Scientist: The target is a probable phosphoheptose isomerase from Methanomicrobiales.

Target sequence: MREGITSAFREHLSVLGAVAADERLVDAIAAVAGCIAGSFEGGNRVYLFGCGGSAADAQHIAAEFVNKLKMMRKGLPAAALTTDTSVLTAIGNDVSFDRIFSRQVESFVSAGDVVVGISTSGTSPSVVNGLSAAKELGATTVLLTGSAVTGIPGVTDYTISVPSRETPRVQEAHIVIAHIICELVEESLFAR

Starting minibinder sequence: VERQIRATKRRLRRLWRENHRLFKLNYNNGGAYRPQIAAVLRQIRATKQRLFALEDEEERLAAQ

The predicted pose of the binder on its target:
């Protein structure tokens, strides 16, 4: 039991160390932060979605934009598409689970918005369909994903691939990266 | 003051569009545009600081 605990921490630290040392990943994180900051400055919005733990991540990060992270400032317009159980169950029941995000994207997203899909596998049909719909509408599309995923051809503008195949390790890194993005966006828009 | 604020906001939007273009190029070209990104980010920061100062002045004048 104790060795399993210390092994999990070592794996976590190794994955985050690899992210921090990878110049391409750091560049992608900066690009996503810059894109989001520019979108907010232009009066556009951010939408986030994912399944399971990634659904919780989506609403967690939306709250950091709407309320605050580290700075007292005005709210920024972000929303998770993972929280309205009436919408999710109606679409899942009447249309398809694969459409639970794309139907909402079609209703809310405008050109110039940023849409963030979170999928550790990179293959969740609901996330793929949501990002596809966002791309068609002229939004910038971002995928947070795991090892060996380079993106969805013709769909994703930016892909941040955490170098792990272990879902818990990938999700831990996703929330770290998303918090860093929030910090960079706050600094870019509000630092005096 | 109001004219200066509008002009500063227009410049800021242009800088953010250029920034977005450079980040996308940098992402797609192995980091080849880092110096150009750094330059645009400096201009954005300077333009933001000017906008803050102008908005603070506008607020003072409106309180009179």
């Amino acid at each position: 039991m104790r060795e399993g605990i210390t092994s999990a921490f070592r794996e976590h630290l190794s994955v985050l160390g690899a992210v921090a040392a990878d110049e391409r990943l750091v560049d992608a994180i900066a690009a996503v932060a810059g894109c989001i900051a520019g979108s907010f400055e232009g009066g556009n919005r951010v939408y986030l979605f994912g399944c399971g733990g990634s659904a919780a991540d989506a609403q967690h990060i939306a709250a950091e934009f709407v309320n605050k992270l580290k700075m007292m400032r005005k709210g920024l317009p972000a929303a998770a598409l993972t929280t309205d159980t009436s919408v999710l169950t109606a679409i899942g029941n009447d249309v398809s689970f694969d459409r639970i995000f794309s139907r909402q994207v079609e209703s809310f997203v405008s050109a110039g918005d940023v849409v963030v899909g979170i999928s550790t596998s990179g293959t969740s049909p609901s996330v793929v369909n949501g990002l596809s719909a966002a791309k068609e509408l002229g939004a910038t599309t971002v995928l947070l994903t795991g090892s060996a995923v380079t993106g969805i051809p013709g769909v994703t503008d930016y892909t941040i691939s955490v170098p792990s195949r272990e879902t818990p390790r990938v999700q831990e890194a996703h929330i770290v990266i998303a918090h860093i993005i929030c910090e960079l966006v706050e600094e870019s828009l509000f630092a005096r | 003051v109001e004219r200066q604020i509008r002009a500063t906001k227009r410049r800021l939007r242009r800088l953010w569009r250029e920034n977005h273009r450079l980040f996308k190029l940098n992402y797609n070209n192995g980091g080849a545009y880092r110096p150009q990104i750094a330059a645009v980010l400096r201009q954005i920061r300077a333009t933001k600081q000017r906008l803050f100062a102008l908005e603070d002045e506008e607020e003072r004048l409106a309180a009179q």

All structures and binding effects here are computed predictions, not measurements.

What does W16F, in the binder's first helix, do?

Colleague: Predicted affinity decreases. The binder's Trp16 lies against the target's Gly34, Ala37, Gly38, Glu41 and Ser188. The smaller phenylalanine gives up Gly34 and reaches Leu189. Binder Leu12 also leaves target Glu41, and binder Lys24 loses its salt bridge to target Asp157. Those losses may outweigh new hydrogen bonds from binder Lys48 to the target's backbone. The starting sequence remains the working design.

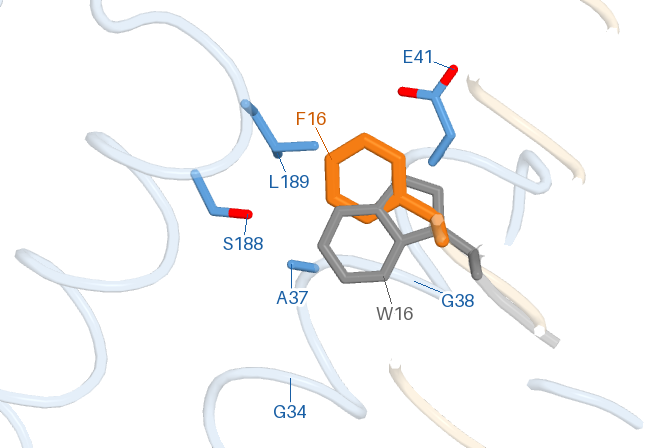
W16F near target Gly34, Ala37, Gly38 and Leu189, with the old side chain gray, the new one orange and target residues blue. These views use one predicted model apiece and draw its polar contacts as dashes; the description keeps to bonds found in a majority of the models.

Scientist: What about H20K+K48R+E58R?

Colleague: Predicted affinity increases, and this becomes the working design. In the second helix, Arg48 trades lysine's salt bridge with target Glu41 for backbone hydrogen bonds to Ser188 and Ala191, near the target's chain end. Arginine's broad, multi-donor tip may suit that backbone. Binder His20 rested on target Cys35, which Lys20 only grazes, and position 58 has no steady contact either way. The credit belongs to the set.

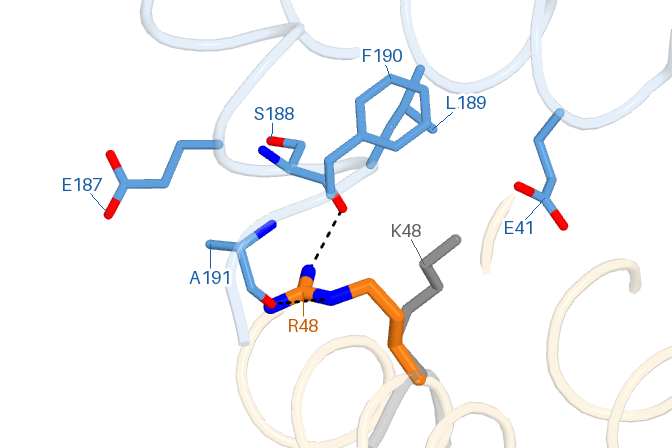
K48R beside target Glu41, Ser188, Leu189 and Ala191.

Scientist: How does R48L+Q49F fare?

Colleague: It brings a large decrease in predicted affinity, with no reliable bound structure. The binder's Arg48 and Gln49 both hydrogen-bond to the target's backbone, including at Ala191. Leucine and phenylalanine side chains cannot, which is a plausible cause.

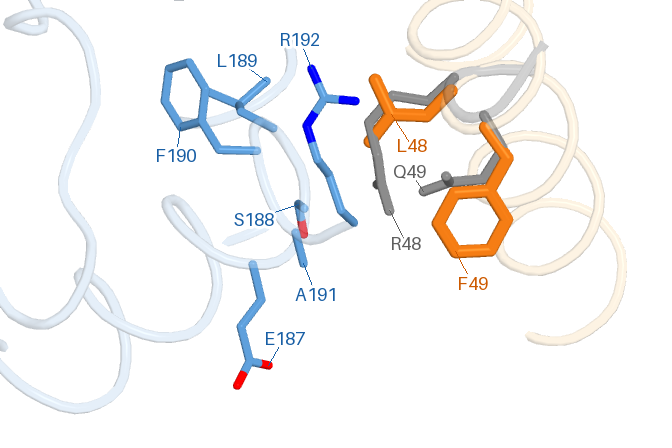
R48L+Q49F by target Ser188, Leu189, Ala191 and Arg192.

Scientist: And L12F+F23W+D56I?

Colleague: Predicted affinity decreases sharply, and the binder's placement is uncertain. Larger rings replace binder Leu12, beside target Glu41, and binder Phe23, over target Ala30, Ala31 and Gly34. Isoleucine also cannot keep binder Asp56's salt bridge with target Arg192. Crowding or the lost charge could be responsible.

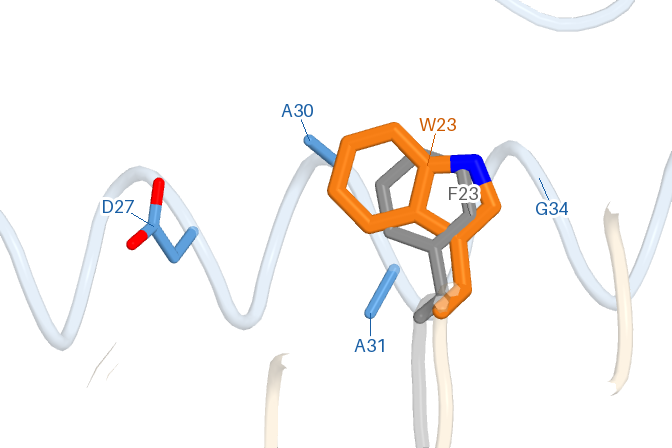
F23W with target Asp27, Ala30, Ala31 and Gly34.

Scientist: What happens with V40T+F52R?

Colleague: Predicted affinity decreases. Binder position 40 has no steady contact before or after. Binder Phe52, though, packs against the target's Phe190 and Arg192, whereas arginine only brushes Phe190 and Ala191. Binder Gln49's hydrogen bond and Asp56's salt bridge disappear too. A positive charge so near target Arg192 may unsettle the whole patch.

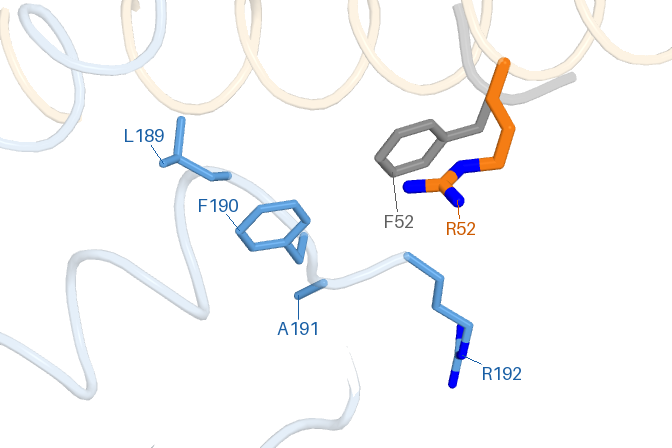
F52R next to target Phe190, Ala191 and Arg192.

Scientist: Suppose we take K24E+Y27F+Q49R.

Colleague: The decrease in predicted affinity is large. Binder Glu24 cannot pair with target Asp157 as lysine did, and may be repelled. Binder Phe27 still lies on target Ala28 and Tyr158 and gains contact with target Arg24, but it lacks tyrosine's hydroxyl, and the hydrogen bond to target Thr159's backbone goes. Binder Arg49 bonds to the backbone of target Arg192 instead of Ala191. Any of these could contribute.

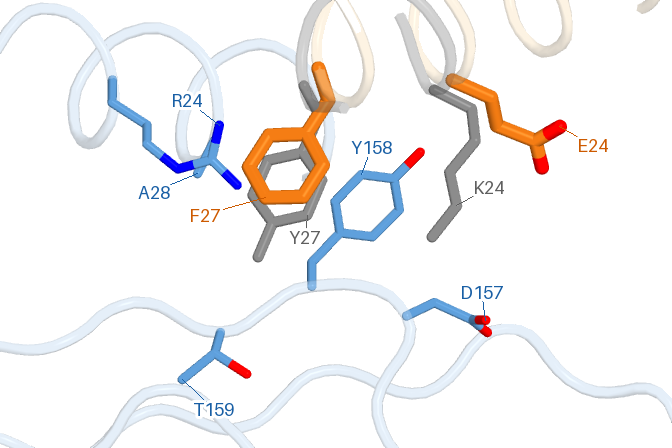
Y27F and K24E near target Arg24, Ala28, Asp157, Tyr158 and Thr159.

Scientist: What does K9R+W16F give?

Colleague: An increase in predicted affinity, so both edits enter the working design. Binder position 9 has no steady contact with either side chain. Phe16 again releases target Gly34 while keeping Ala37, Gly38, Glu41, Ser188 and Leu189. Binder Lys20 now settles against target Cys35 and hydrogen-bonds to Ser39. Since W16F alone lowered predicted affinity in the starting sequence, its effect may depend on Lys20 and Arg48, or Arg9 may help in a way the contacts don't show.

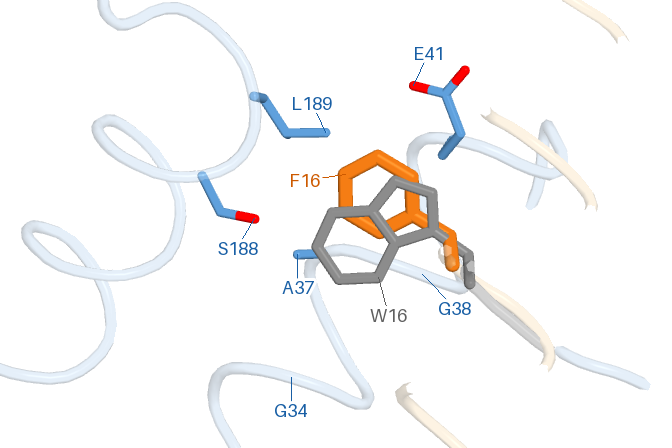
W16F against target Gly34, Ala37, Gly38, Ser188 and Leu189.

Scientist: What about F16L on its own?

Colleague: Predicted affinity decreases steeply, and no dependable complex emerges. Leucine is still hydrophobic, but it is branched and smaller. The target's Ala37 and Gly38 leave a shallow stretch of helix surface, which a flat ring probably covers better.

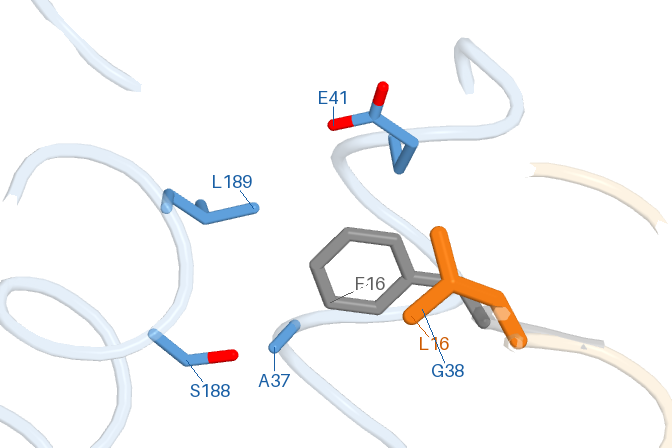
F16L at target Ala37, Gly38, Glu41, Ser188 and Leu189.

Scientist: And F16V+F52Q?

Colleague: Again predicted affinity decreases greatly, leaving the binding arrangement unresolved. The binder loses both its ring over target Ala37 and Gly38 and its ring against target Phe190 and Arg192. Short valine and polar glutamine seem poor substitutes, though this step can't separate them.

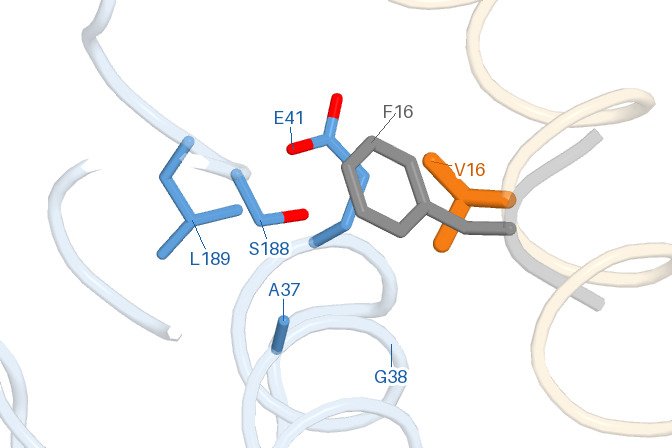
F16V beside target Ala37, Gly38, Glu41, Ser188 and Leu189.

Scientist: How does F16L+K24E+Y27G turn out?

Colleague: There is a large decrease in predicted affinity and no trustworthy placement. Binder Glu24 reverses the charge facing target Asp157, and Gly27 removes the side chain that met target Ala28, Tyr158 and Thr159. F16L alone already had such an effect, so we learn little about the other two.

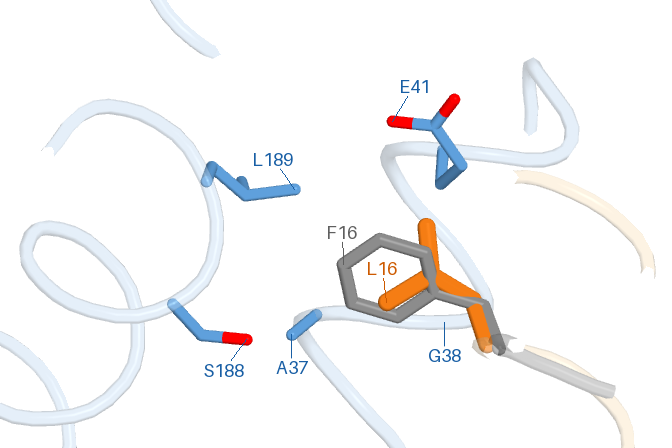
F16L, with the variant overlaid on the earlier design's pose, near target Ala37, Gly38 and Leu189.

Scientist: What is the effect of Q49Y+D56L?

Colleague: Predicted affinity decreases markedly. Binder Tyr49 loses glutamine's hydrogen bond to target Ala191 and hardly reaches Arg192. Binder Leu56 gives up the salt bridge to that arginine, and binder Phe52 slips off target Phe190. The polar contacts may hold the target's chain end in place for the ring.

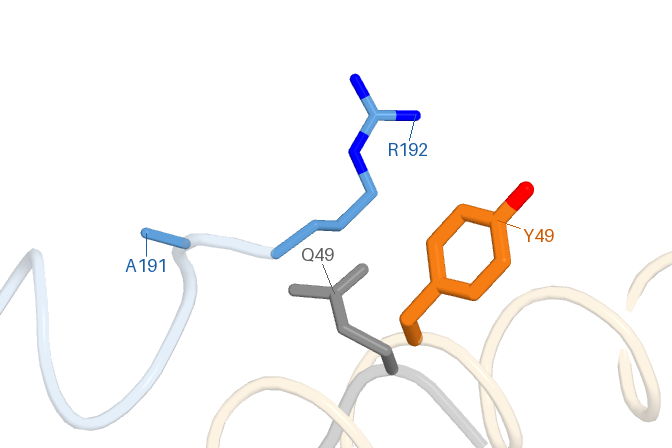
Q49Y with target Ala191 and Arg192.

Scientist: And F23W+R48P+Q49L?

Colleague: Predicted affinity decreases heavily, with no convincing bound model. Binder Trp23 adds bulk by target Ala30, Ala31 and Gly34. Proline replaces the arginine lying on target Leu189 and may distort the binder's second helix, while Leu49 cannot supply glutamine's hydrogen bond to target Ala191. No single edit can be blamed.

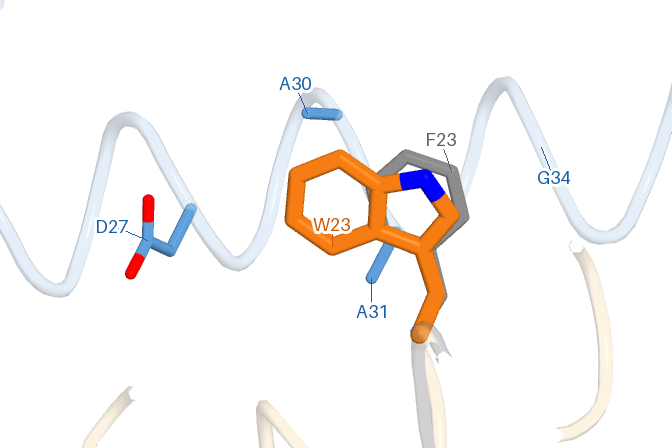
F23W near target Asp27, Ala30, Ala31 and Gly34.

Scientist: What comes of K20I+R48A?

Colleague: A large decrease in predicted affinity. Binder Ile20 touches target Gly38 in place of Cys35 and has no donor for Ser39. Binder Ala48 no longer reaches target Leu189, and binder Phe16 loses target Ser188. Long side chains with polar tips appear to suit these positions better.

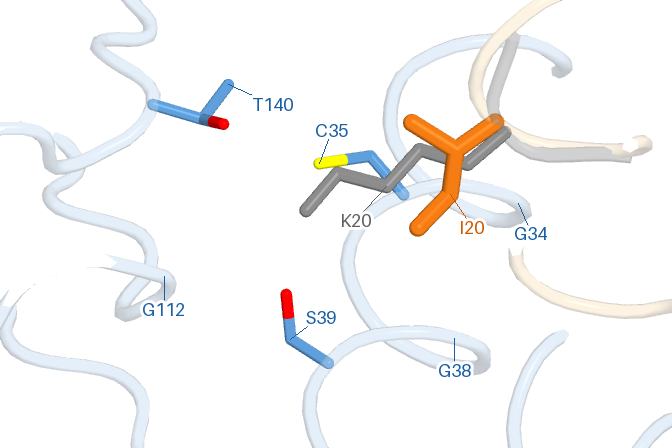
K20I among target Gly34, Cys35, Gly38 and Ser39.

Scientist: How about L12T+F23S+R48I?

Colleague: Predicted affinity decreases substantially. Binder position 12 only skims target Glu41 either way. Binder Ser23 keeps target Ala31 but loses Ala30 and Gly34, and Ile48 makes only glancing contact with target Ser188, Leu189 and Ala191. Thinner packing on both binder helices could explain it, but the edits aren't separable.

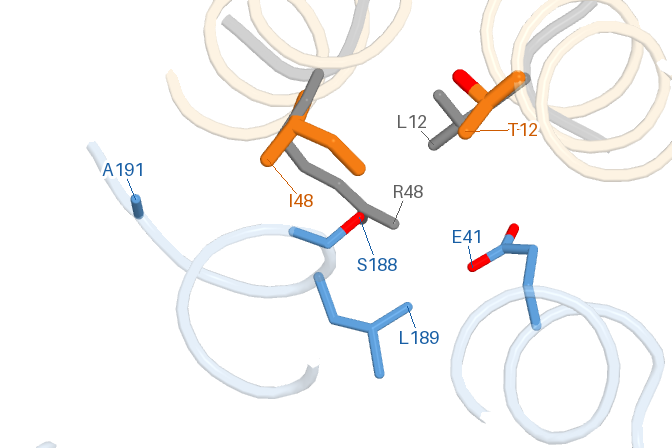
R48I and L12T by target Glu41, Ser188, Leu189 and Ala191.

Scientist: What does F16W+R48K do?

Colleague: Restoring these two starting residues decreases predicted affinity by a wide margin. Binder Trp16 regains target Gly34 and loses Leu189, while Lys48 stays on Leu189 and recovers the salt bridge with target Glu41. The contacts don't explain so large a change, though it fits the idea that Phe16 and Arg48 work well together.

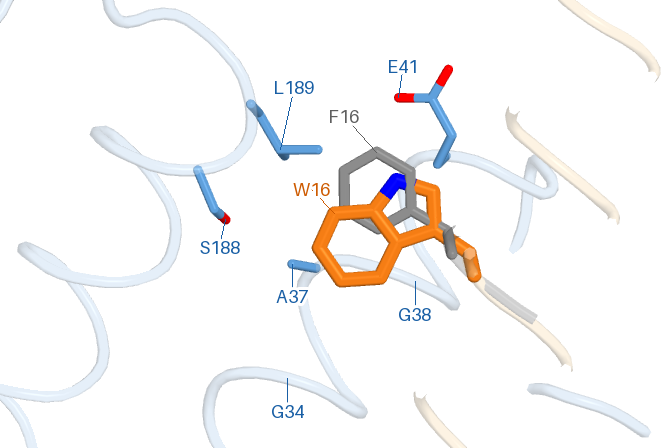
F16W beside target Gly34, Ala37, Gly38, Ser188 and Leu189.

Scientist: And R48L+F52G?

Colleague: Predicted affinity decreases strongly. Binder Leu48 still rests on target Leu189, but Gly52 loses target Phe190 and scarcely meets Arg192. Glycine removes the ring and tends to weaken helices, so it may contribute, as may the loss of arginine's polar tip.

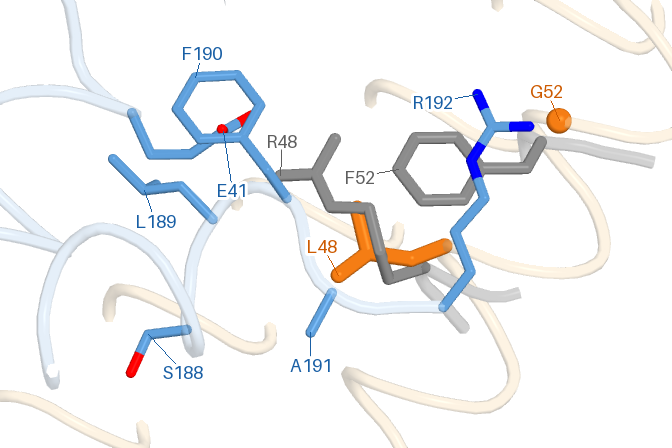
R48L+F52G near target Leu189, Phe190 and Arg192.

Scientist: What happens with F23Q?

Colleague: Predicted affinity increases, and the edit joins the working design. Binder Phe23 covered target Ala30, Ala31 and Gly34, while glutamine touches only Ala31, so the contacts don't account for the gain. Perhaps a flexible, helix-friendly polar residue sits more comfortably here. As a lone edit, it does show that this ring is dispensable.

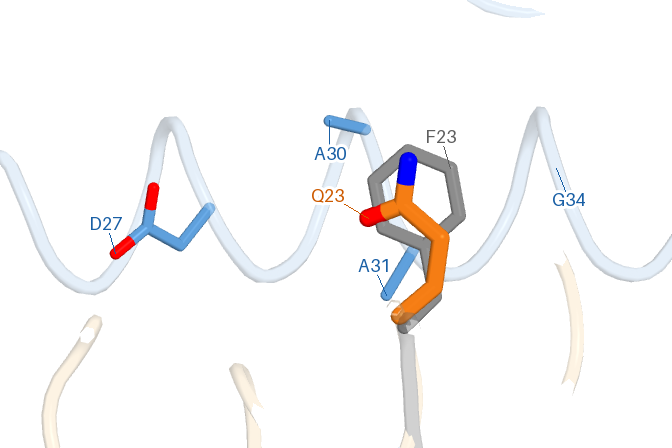
F23Q alongside target Asp27, Ala30, Ala31 and Gly34.

Scientist: And F16M?

Colleague: Predicted affinity decreases. Binder Met16 keeps target Ala37, Gly38 and Glu41 but loses Ser188 and Leu189. Nearby, binder Lys20 switches from target Ser39 to Thr140, and binder Arg48 exchanges a backbone bond to target Glu187 for a salt bridge with Glu41. Binder Arg13 leaves Glu41, and binder Asn26 gains a hydrogen bond to target Asp27. Methionine seems less able than the ring to span both target helices, and Phe16 stays.

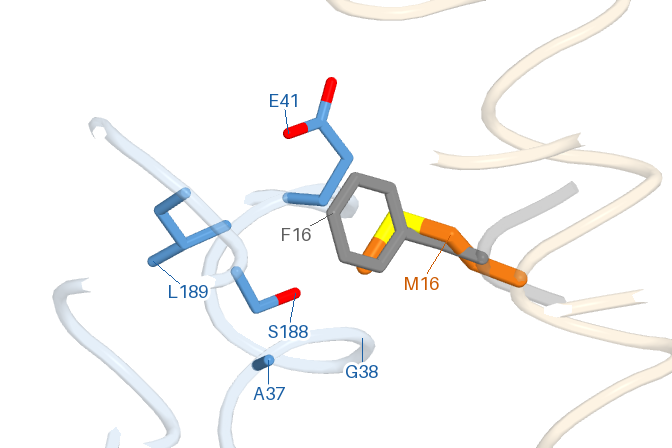
F16M with target Ala37, Gly38, Glu41, Ser188 and Leu189.

Scientist: Which design comes out best overall?

Colleague: The one carrying K9R+W16F+H20K+F23Q+K48R+E58R. Its predicted affinity is far above the starting design's, and its interface is modelled with confidence.

Final sequence: VERQIRATRRRLRRLFRENKRLQKLNYNNGGAYRPQIAAVLRQIRATRQRLFALEDERERLAAQ

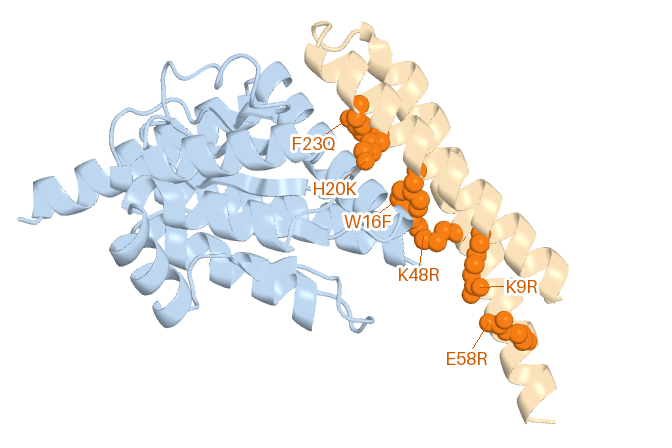
The whole final complex, with the target pale blue, the binder pale orange and side chains that differ from the start as orange spheres.

Scientist: So what does this target want from a binder?

Colleague: On the binder's first helix, the predictions favor an aromatic ring at 16, reaching from target Ala37 and Gly38 to Ser188 and Leu189. Phenylalanine is preferred in the final context, though tryptophan was in the starting one. They also favor glutamine over phenylalanine at 23, by target Ala31. The best design keeps Lys20 for target Cys35 and Ser39, Lys24 for Asp157, and Tyr27 for Tyr158 and the backbone of Thr159.

On the second helix, they favor hydrogen-bond donors at 48 and 49, arginine and glutamine, along the target's chain end. Beyond these come a ring at 52 against target Phe190 and Arg192, and an acid at 56 to pair with Arg192. Binder Arg34 forms salt bridges with target Glu23 and Asp27, but is never varied.

The predictions argue against non-aromatic residues at 16. They also disfavor designs that remove the ring at 52, reverse the charge at 24, or put hydrophobic residues at 20, 48, 49 or 56, although that evidence comes from combined edits.